Student: The target is ornithine aminotransferase from Bacteroidota: MKTDVEIKEDVLDELAWQPSIDETQIGVIVENGVVTLSGVVNNYSKKLAAEKAVKNVEGVKAVAEDIEVLYGISYKKTDKEIAKAIVNAFEWNSSVPEEEISIKVENGWVFLSGEVQWMYQKNAARNAIKNLLGVKGVSNSIKLENNIEPKEVKDRIKKAFHRMATLDSNAITLETHGHAVTLRGKVHSIKEKEDAETAAYNAPGVYDVKNELKIEYRTEYA

The starting minibinder is: SIEALVIKLRMILDILQDLIDLANGLPSTPSMDKLLQEMQDFERELEKYIDDTDPGSDEKAVEEYIQKAIDTVWSFISKLMAVADEVEAIENN

Backbone model:
Amino acid sequence: MKTDVEIKEDVLDELAWQPSIDETQIGVIVENGVVTLSGVVNNYSKKLAAEKAVKNVEGVKAVAEDIEVLYGISYKKTDKEIAKAIVNAFEWNSSVPEEEISIKVENGWVFLSGEVQWMYQKNAARNAIKNLLGVKGVSNSIKLENNIEPKEVKDRIKKAFHRMATLDSNAITLETHGHAVTLRGKVHSIKEKEDAETAAYNAPGVYDVKNELKIEYRTEYA
Amino acid sequence: SIEALVIKLRMILDILQDLIDLANGLPSTPSMDKLLQEMQDFERELEKYIDDTDPGSDEKAVEEYIQKAIDTVWSFISKLMAVADEVEAIENN
């Protein structure tokens, strides 16, 4: 387990590795794994880079970003200019489903809304605009139309795998008594026991399930 | 008993239906569409087989069909895992 001092040192090292950031201009405070970043940078991409750098450090539980973006007068852009640049950036980025995203620019703040299918598309929208001049911040309120995350996909497949392994092993026996079913045998988790009960209830004509499955934590499957 | 074997077939069908629901929630690609069609075709075959099975059915034949169904669903699980790996690789890029 890393100490707050070790986390701070790793954050400072990670920031120093960023070629676009002068780490001496960014203040770092760490308390109980919570990192606070403070300071002033001259574009949004530097603020975003600092955020990413800190999130890569082991032991960081949360990040509070207090970095302000201030553009020099020669690099100021009107909201109209920023909006046009965003539309163009989205058009040229195939990972951004531009028709599904609404853009609002107000005083250098970009507000993204709409619905996209996957998280990488939501992230691509912010990434496409992070280097645009005049952008002071991005509020990314894009919702995921498809609620199935890649991690959730794998988890659901793994659950199906375990259910199939139980059936394939013949570890479960079923006894029928009219509209009642008794489940007996061995499973490897509470989840498997509950899944077997649910599957039995899904069978037509089953109104009652007596679940006598035993949980065996060390059983191997062939 | 035939009744116990049919319940086992319905448990396999339930797993297959969960896999189909998962696949329907994923973005459409040519390979995913083909896999989804194969799963739906087998779902209909399995449902018909269950409906046609009665107490007079040959238990050994039903047990052999159960093994075919198990093997088929294992194949679908493997293919879906490969798709999930491809999606994860795209998002990490």

All structures and outcomes here come from computation, with nothing measured in the lab.

What happens with V to I at position 87 of the binder?

Tutor: V87 is in helix 3, and its contacts are unknown because the starting binder cannot be placed reliably on the target. Predicted affinity is about the same. The placement stays uncertain with isoleucine, so the starting sequence remains the template, the design that further swaps are made on.

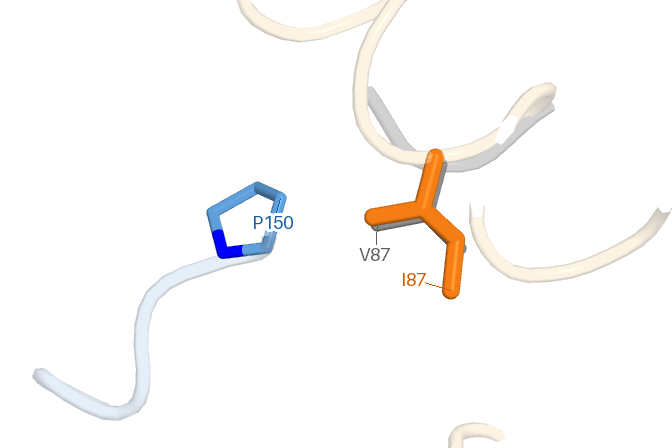
V to I at position 87 beside target P150, with the old side chain gray, the new one orange and target residues blue. Each close-up shows one of several predicted models, with close polar atoms joined by dashes; only those that persist from model to model count as bonds in the text.

Student: And P to L at position 27?

Tutor: P27 lies in a loop, again with no assignable partner. Predicted binding hardly changes. There is still no dependable binding arrangement to interpret, and the template keeps proline.

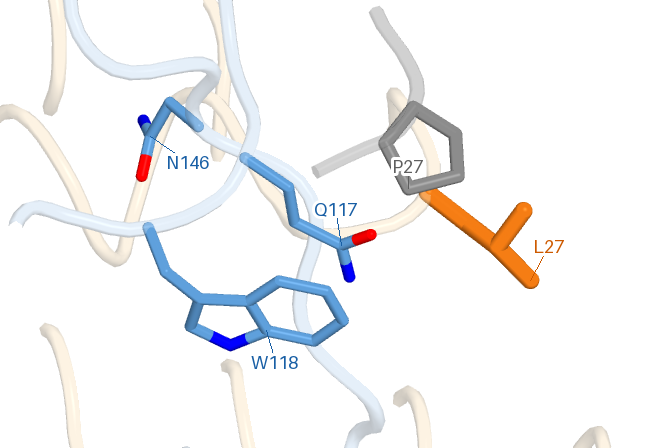
P to L at position 27, with target Q117, W118 and N146.

Student: What about D to S at position 14?

Tutor: D14 is in helix 1, its contacts likewise unknown. This design is predicted to bind more tightly and becomes the template. The binder now settles into a defined position, with S14 hydrogen bonding to target R163. Target D195 is nearby, so a small neutral side chain may avoid a repulsion that aspartate would feel.

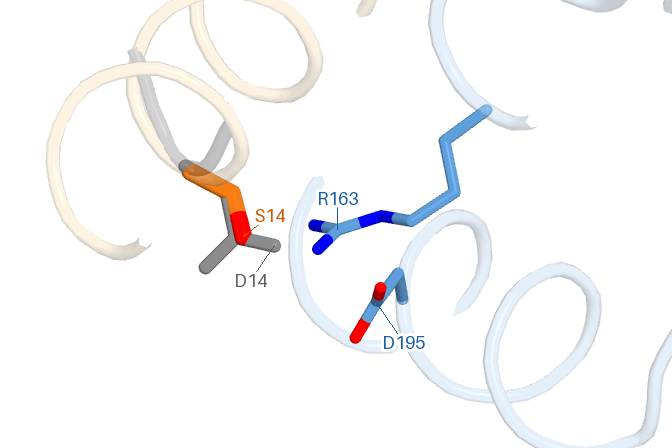
D to S at position 14, with target R163 and D195.

Student: How does P to R at position 27 fare?

Tutor: In this template, P27 has no lasting contact with the target. The swap brings a predicted gain and is carried forward. R27 only grazes target N147, but the binder shifts. Its G25 forms a backbone-to-backbone hydrogen bond with target I148, and its L26 and M81 meet target P150 and K154, while its L19 leaves target A160. Removing the rigid proline may let the loop fit better. Leucine also removed it, without benefit, but in a binder that had no defined placement.

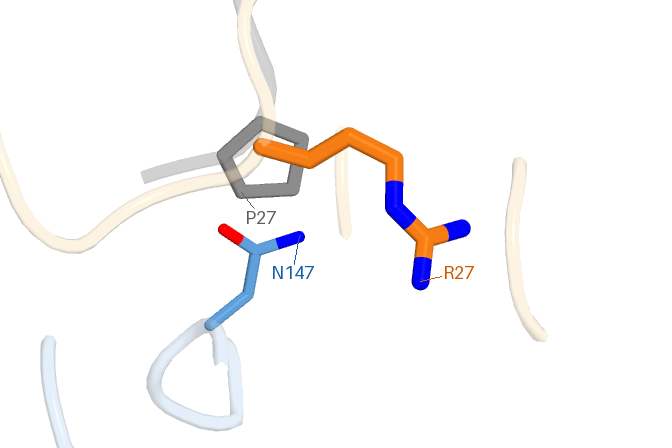
P to R at position 27, with target N147.

Student: What does I to L at position 12 do?

Tutor: I12, in helix 1, rests against target L167. Predicted affinity stays level, so the template is unchanged. L12 reaches target M164 as well as L167, while elsewhere some packing is gained and some lost. The similar hydrophobic side chains seem about equally suitable.

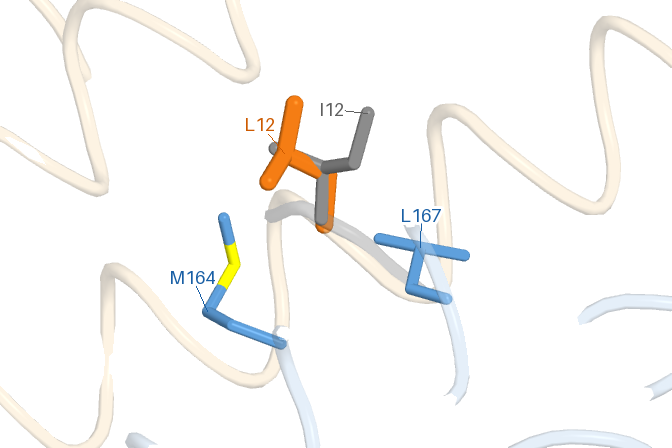
I to L at position 12, with target M164 and L167.

Student: Suppose I to W at position 12 comes with E to R at position 47?

Tutor: I12 touches target L167, and E47, in helix 2, lies against target W109. The predicted loss is large, and neither swap is kept. The binder no longer has a reliable placement. Tryptophan may be too bulky where isoleucine and leucine fit, or arginine may be repelled by target lysines in that region. This design cannot separate the two.

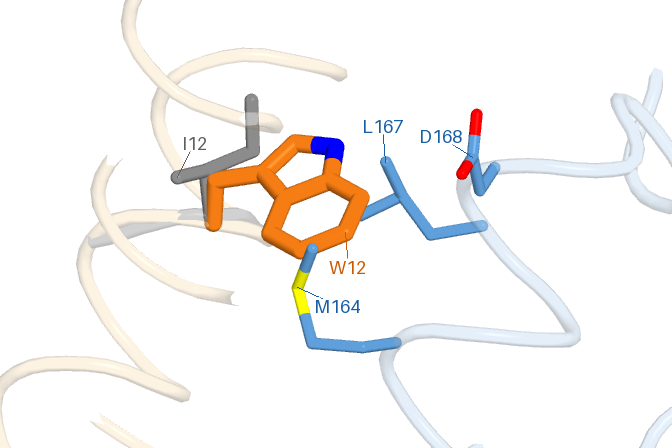
I to W at position 12, overlaid on the earlier complex, with target M164, L167 and D168.

Student: And I to L at position 70?

Tutor: I70, in helix 3, contacts target M164, L167 and D168. The design is predicted to bind about as tightly, and isoleucine stays. L70 retains M164 and D168 but lets go of L167, suggesting that this particular contact matters little.

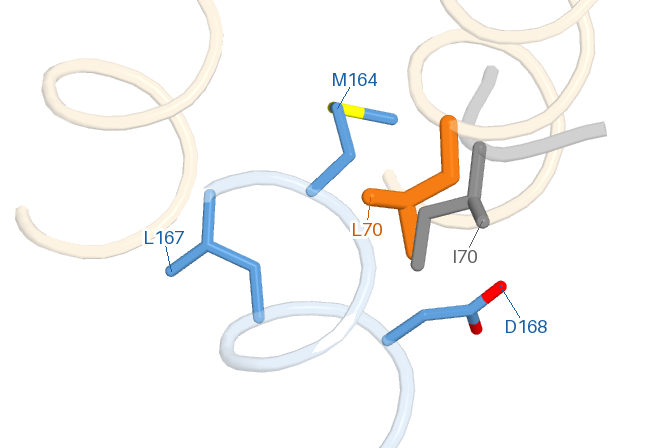
I to L at position 70, with target M164, L167 and D168.

Student: What about A to L at position 84 with V to L at position 87?

Tutor: Both are in helix 3, A84 against target K154 and V87 against target P150. Predicted affinity is lower, so the template stands. L84 meets target V153 instead, and L87 finds no stable partner. Binder L26 also loses P150, and binder M81 loses K154. The larger side chains may disturb a close fit, though neither can be blamed alone.

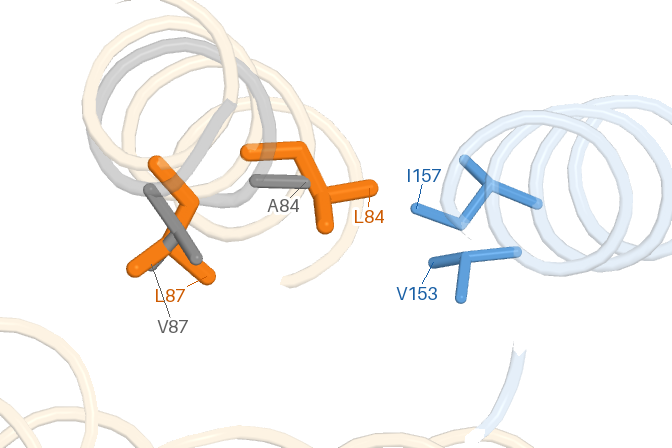
A to L at position 84 and V to L at position 87, with target V153 and I157.

Student: How about E to M at position 47?

Tutor: E47 lies against target W109. With methionine the binder is predicted to bind more tightly, and this becomes the template. M47 spans target W109 and F111, and binder N24 picks up target S141 and K143. A flexible nonpolar chain probably suits those aromatic rings better than a carboxylate, which is costly to shield from water.

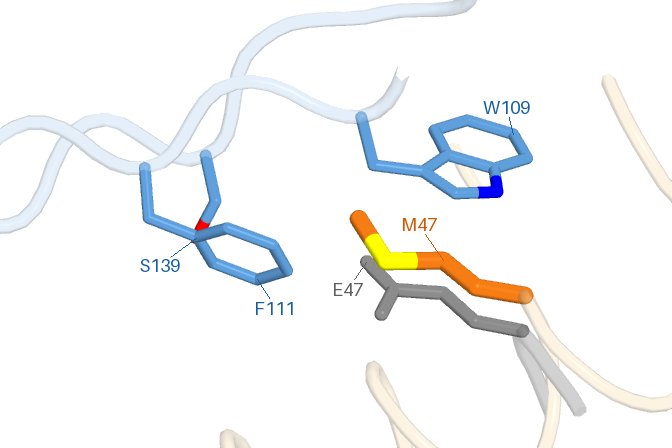
E to M at position 47, with target W109, F111 and S139.

Student: What comes of M to F at position 81?

Tutor: M81, in helix 3, nestles against target K154 and I157. The result is a predicted loss, so methionine stays. F81 touches target I157 and K158 but not K154, and binder L26 and V87 both come away from target P150. The rigid ring may fit this helical surface less well, displacing its neighbors.

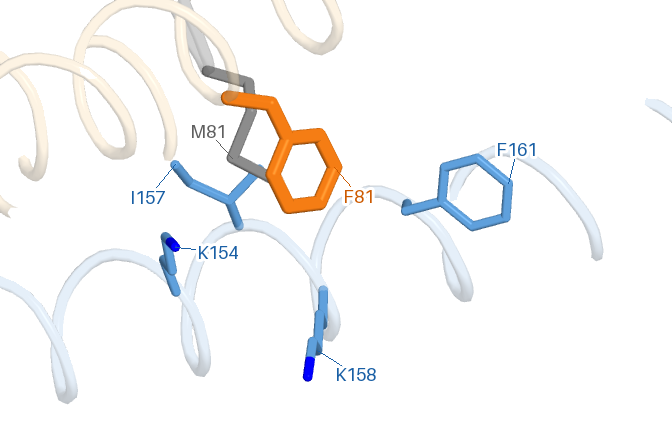
M to F at position 81, with target K154, I157, K158 and F161.

Student: And W to L at position 74 together with I to F at position 77?

Tutor: Both helix 3 residues contact target F161 and M164, and W74 also touches target A165 and hydrogen bonds to D168. Predicted affinity is essentially unchanged, and so is the template. L74 gives up A165 and D168, whereas F77 adds target I157 and A160. Binder S14 also loses its bond to target R163. The extra packing may offset these losses.

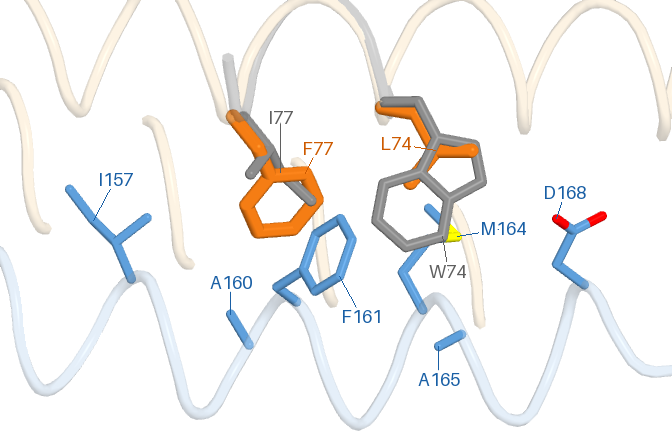
W to L at position 74 and I to F at position 77, with target I157, A160, F161, M164, A165 and D168.

Student: What about N to Y at position 24?

Tutor: N24, in helix 1, touches target S141 and hydrogen bonds to K143. There is no clear predicted gain or loss, and asparagine remains. Y24 leans on the same residues without the hydrogen bond, so ring packing may make up for it.

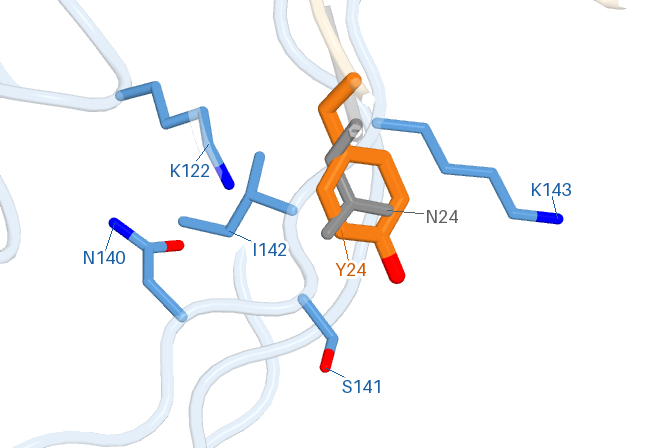
N to Y at position 24, with target K122, S141 and K143.

Student: How do E to I at position 3 and W to Y at position 74 do together?

Tutor: E3, in helix 1, only brushes target T176 and P204. W74 covers target F161, M164 and A165 and bonds to D168. Predicted affinity is higher, and both swaps enter the template. I3 sits against T176. Y74 keeps F161, M164 and the D168 bond, and adds a hydrogen bond to the backbone of A165. Binder K8 now bonds to the backbone of target L167. Better nonpolar packing at position 3 or tyrosine's hydroxyl could each help, but their shares are unknown.

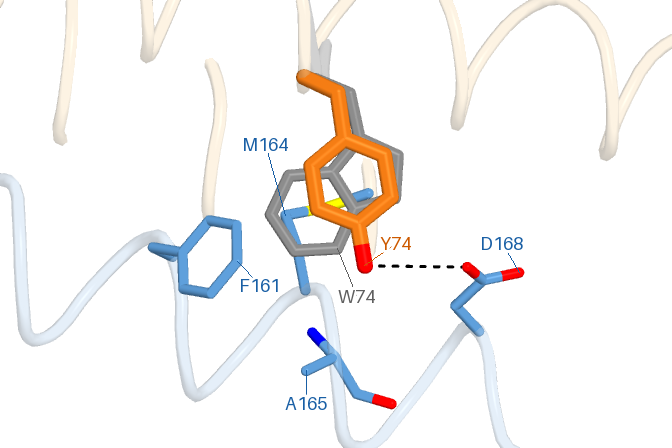
W to Y at position 74, with target F161, M164, A165 and D168.

Student: What follows from R to Q at position 10 with M to I at position 47?

Tutor: R10, in helix 1, hydrogen bonds to the backbone of target K136 and lies along target A199 and N202. M47 covers target W109 and F111. This design is predicted to bind more weakly and is set aside. Both new residues keep the packing partners, but Q10 lacks the K136 bond, and binder S1 and Y74 lose their bonds to target T176 and A165. Glutamine may be too short, although branched isoleucine could also contribute.

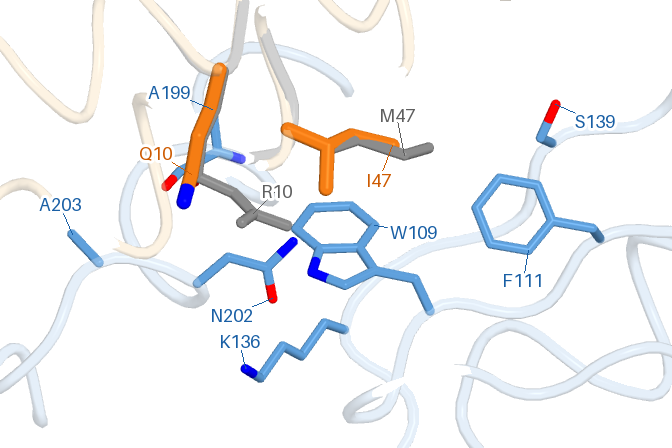
R to Q at position 10 and M to I at position 47, with target W109, F111, K136, A199 and N202.

Student: And I to K at position 70?

Tutor: I70 now touches target M164 and D168. Predicted binding is much the same, so the template holds. K70 keeps M164 and forms a salt bridge with D168, but binder K8 loses its hydrogen bonds to target L167 and N170. These changes plausibly cancel.

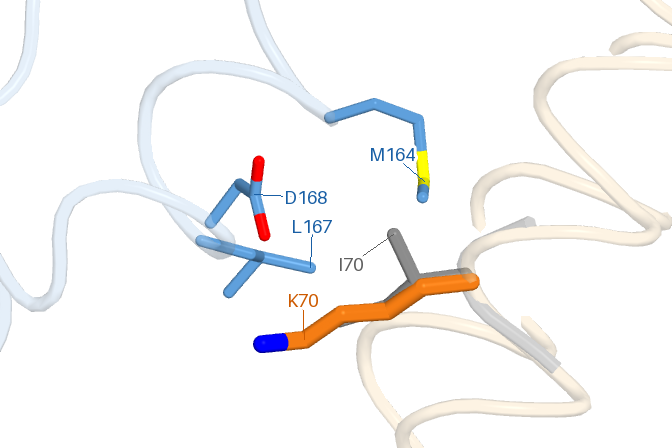
I to K at position 70, with target M164, L167 and D168.

Student: What does D to Y at position 51 do?

Tutor: D51, in helix 2, hydrogen bonds to target N107 and W109, rests on that tryptophan and forms a salt bridge with target K136. Predicted affinity is lower, and aspartate is retained. Y51 trades this network for a hydrogen bond to target S74, and binder D18 loses its salt bridge with target R126. A bulky neutral ring probably cannot stand in for the compact carboxylate.

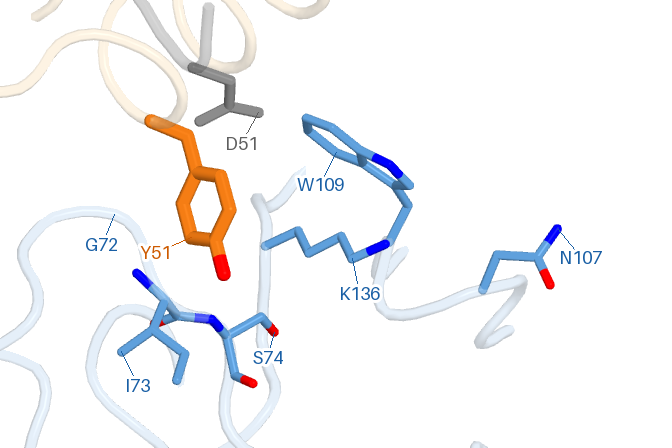
D to Y at position 51, with target S74, N107, W109 and K136.

Student: What about V to R at position 6?

Tutor: V6, in helix 1, makes only glancing contact with target A203 and P204. The swap gives a predicted loss and is not kept. R6 presses against P204 and binder R10 gains a bond to the backbone of target N202, but binder D18 loses its salt bridge with target R126. The long side chain may nudge the helix, though the local contacts do not explain the result.

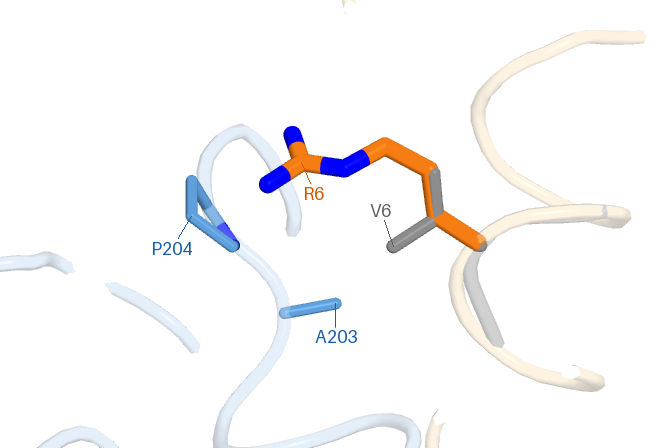
V to R at position 6, with target A203 and P204.

Student: Which design ranks highest overall?

Tutor: The one combining E to I at position 3, D to S at position 14, P to R at position 27, E to M at position 47 and W to Y at position 74. It has a confidently modelled interface and is predicted to bind far more tightly than the start.

Its sequence is: SIIALVIKLRMILSILQDLIDLANGLRSTPSMDKLLQEMQDFERELMKYIDDTDPGSDEKAVEEYIQKAIDTVYSFISKLMAVADEVEAIENN

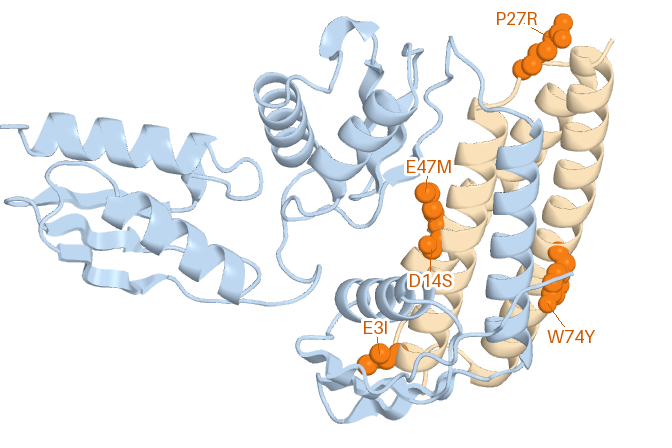
The whole complex, with the target pale blue, the binder pale orange and side chains that differ from the start as orange spheres.

Student: So what does this target want from a binder?

Tutor: The predictions favor nonpolar packing bordered by polar anchors. On binder helix 1, I7, M11 and I15 cover target residues including L174, L167 and M164. Binder R10 reaches the target backbone at K136, while binder D18 and D21 pair with a basic patch around target R126. Small, neutral serine is preferred over aspartate at position 14, even though its hydrogen bond does not persist in the final model.

On helix 2, they favor flexible, nonpolar methionine at position 47 against target W109 and F111, and aspartate at 51 for target N107, W109 and K136. In the loop, arginine is preferred over proline at 27, apparently letting the binder backbone meet target I148.

On helix 3, a hydrogen-bonding aromatic at 74 suits target F161, M164 and D168, with tyrosine favored when paired with isoleucine at 3. Methionine at 81 and small residues at 84 and 87 fit the target from P150 to K158. Positions 24 and 70 tolerate some variety.

The predictions argue against rings at 51 or 81 and arginine at 6. They also disfavor, as pairs, leucines at 84 and 87, glutamine at 10 with isoleucine at 47, and above all tryptophan at 12 with arginine at 47.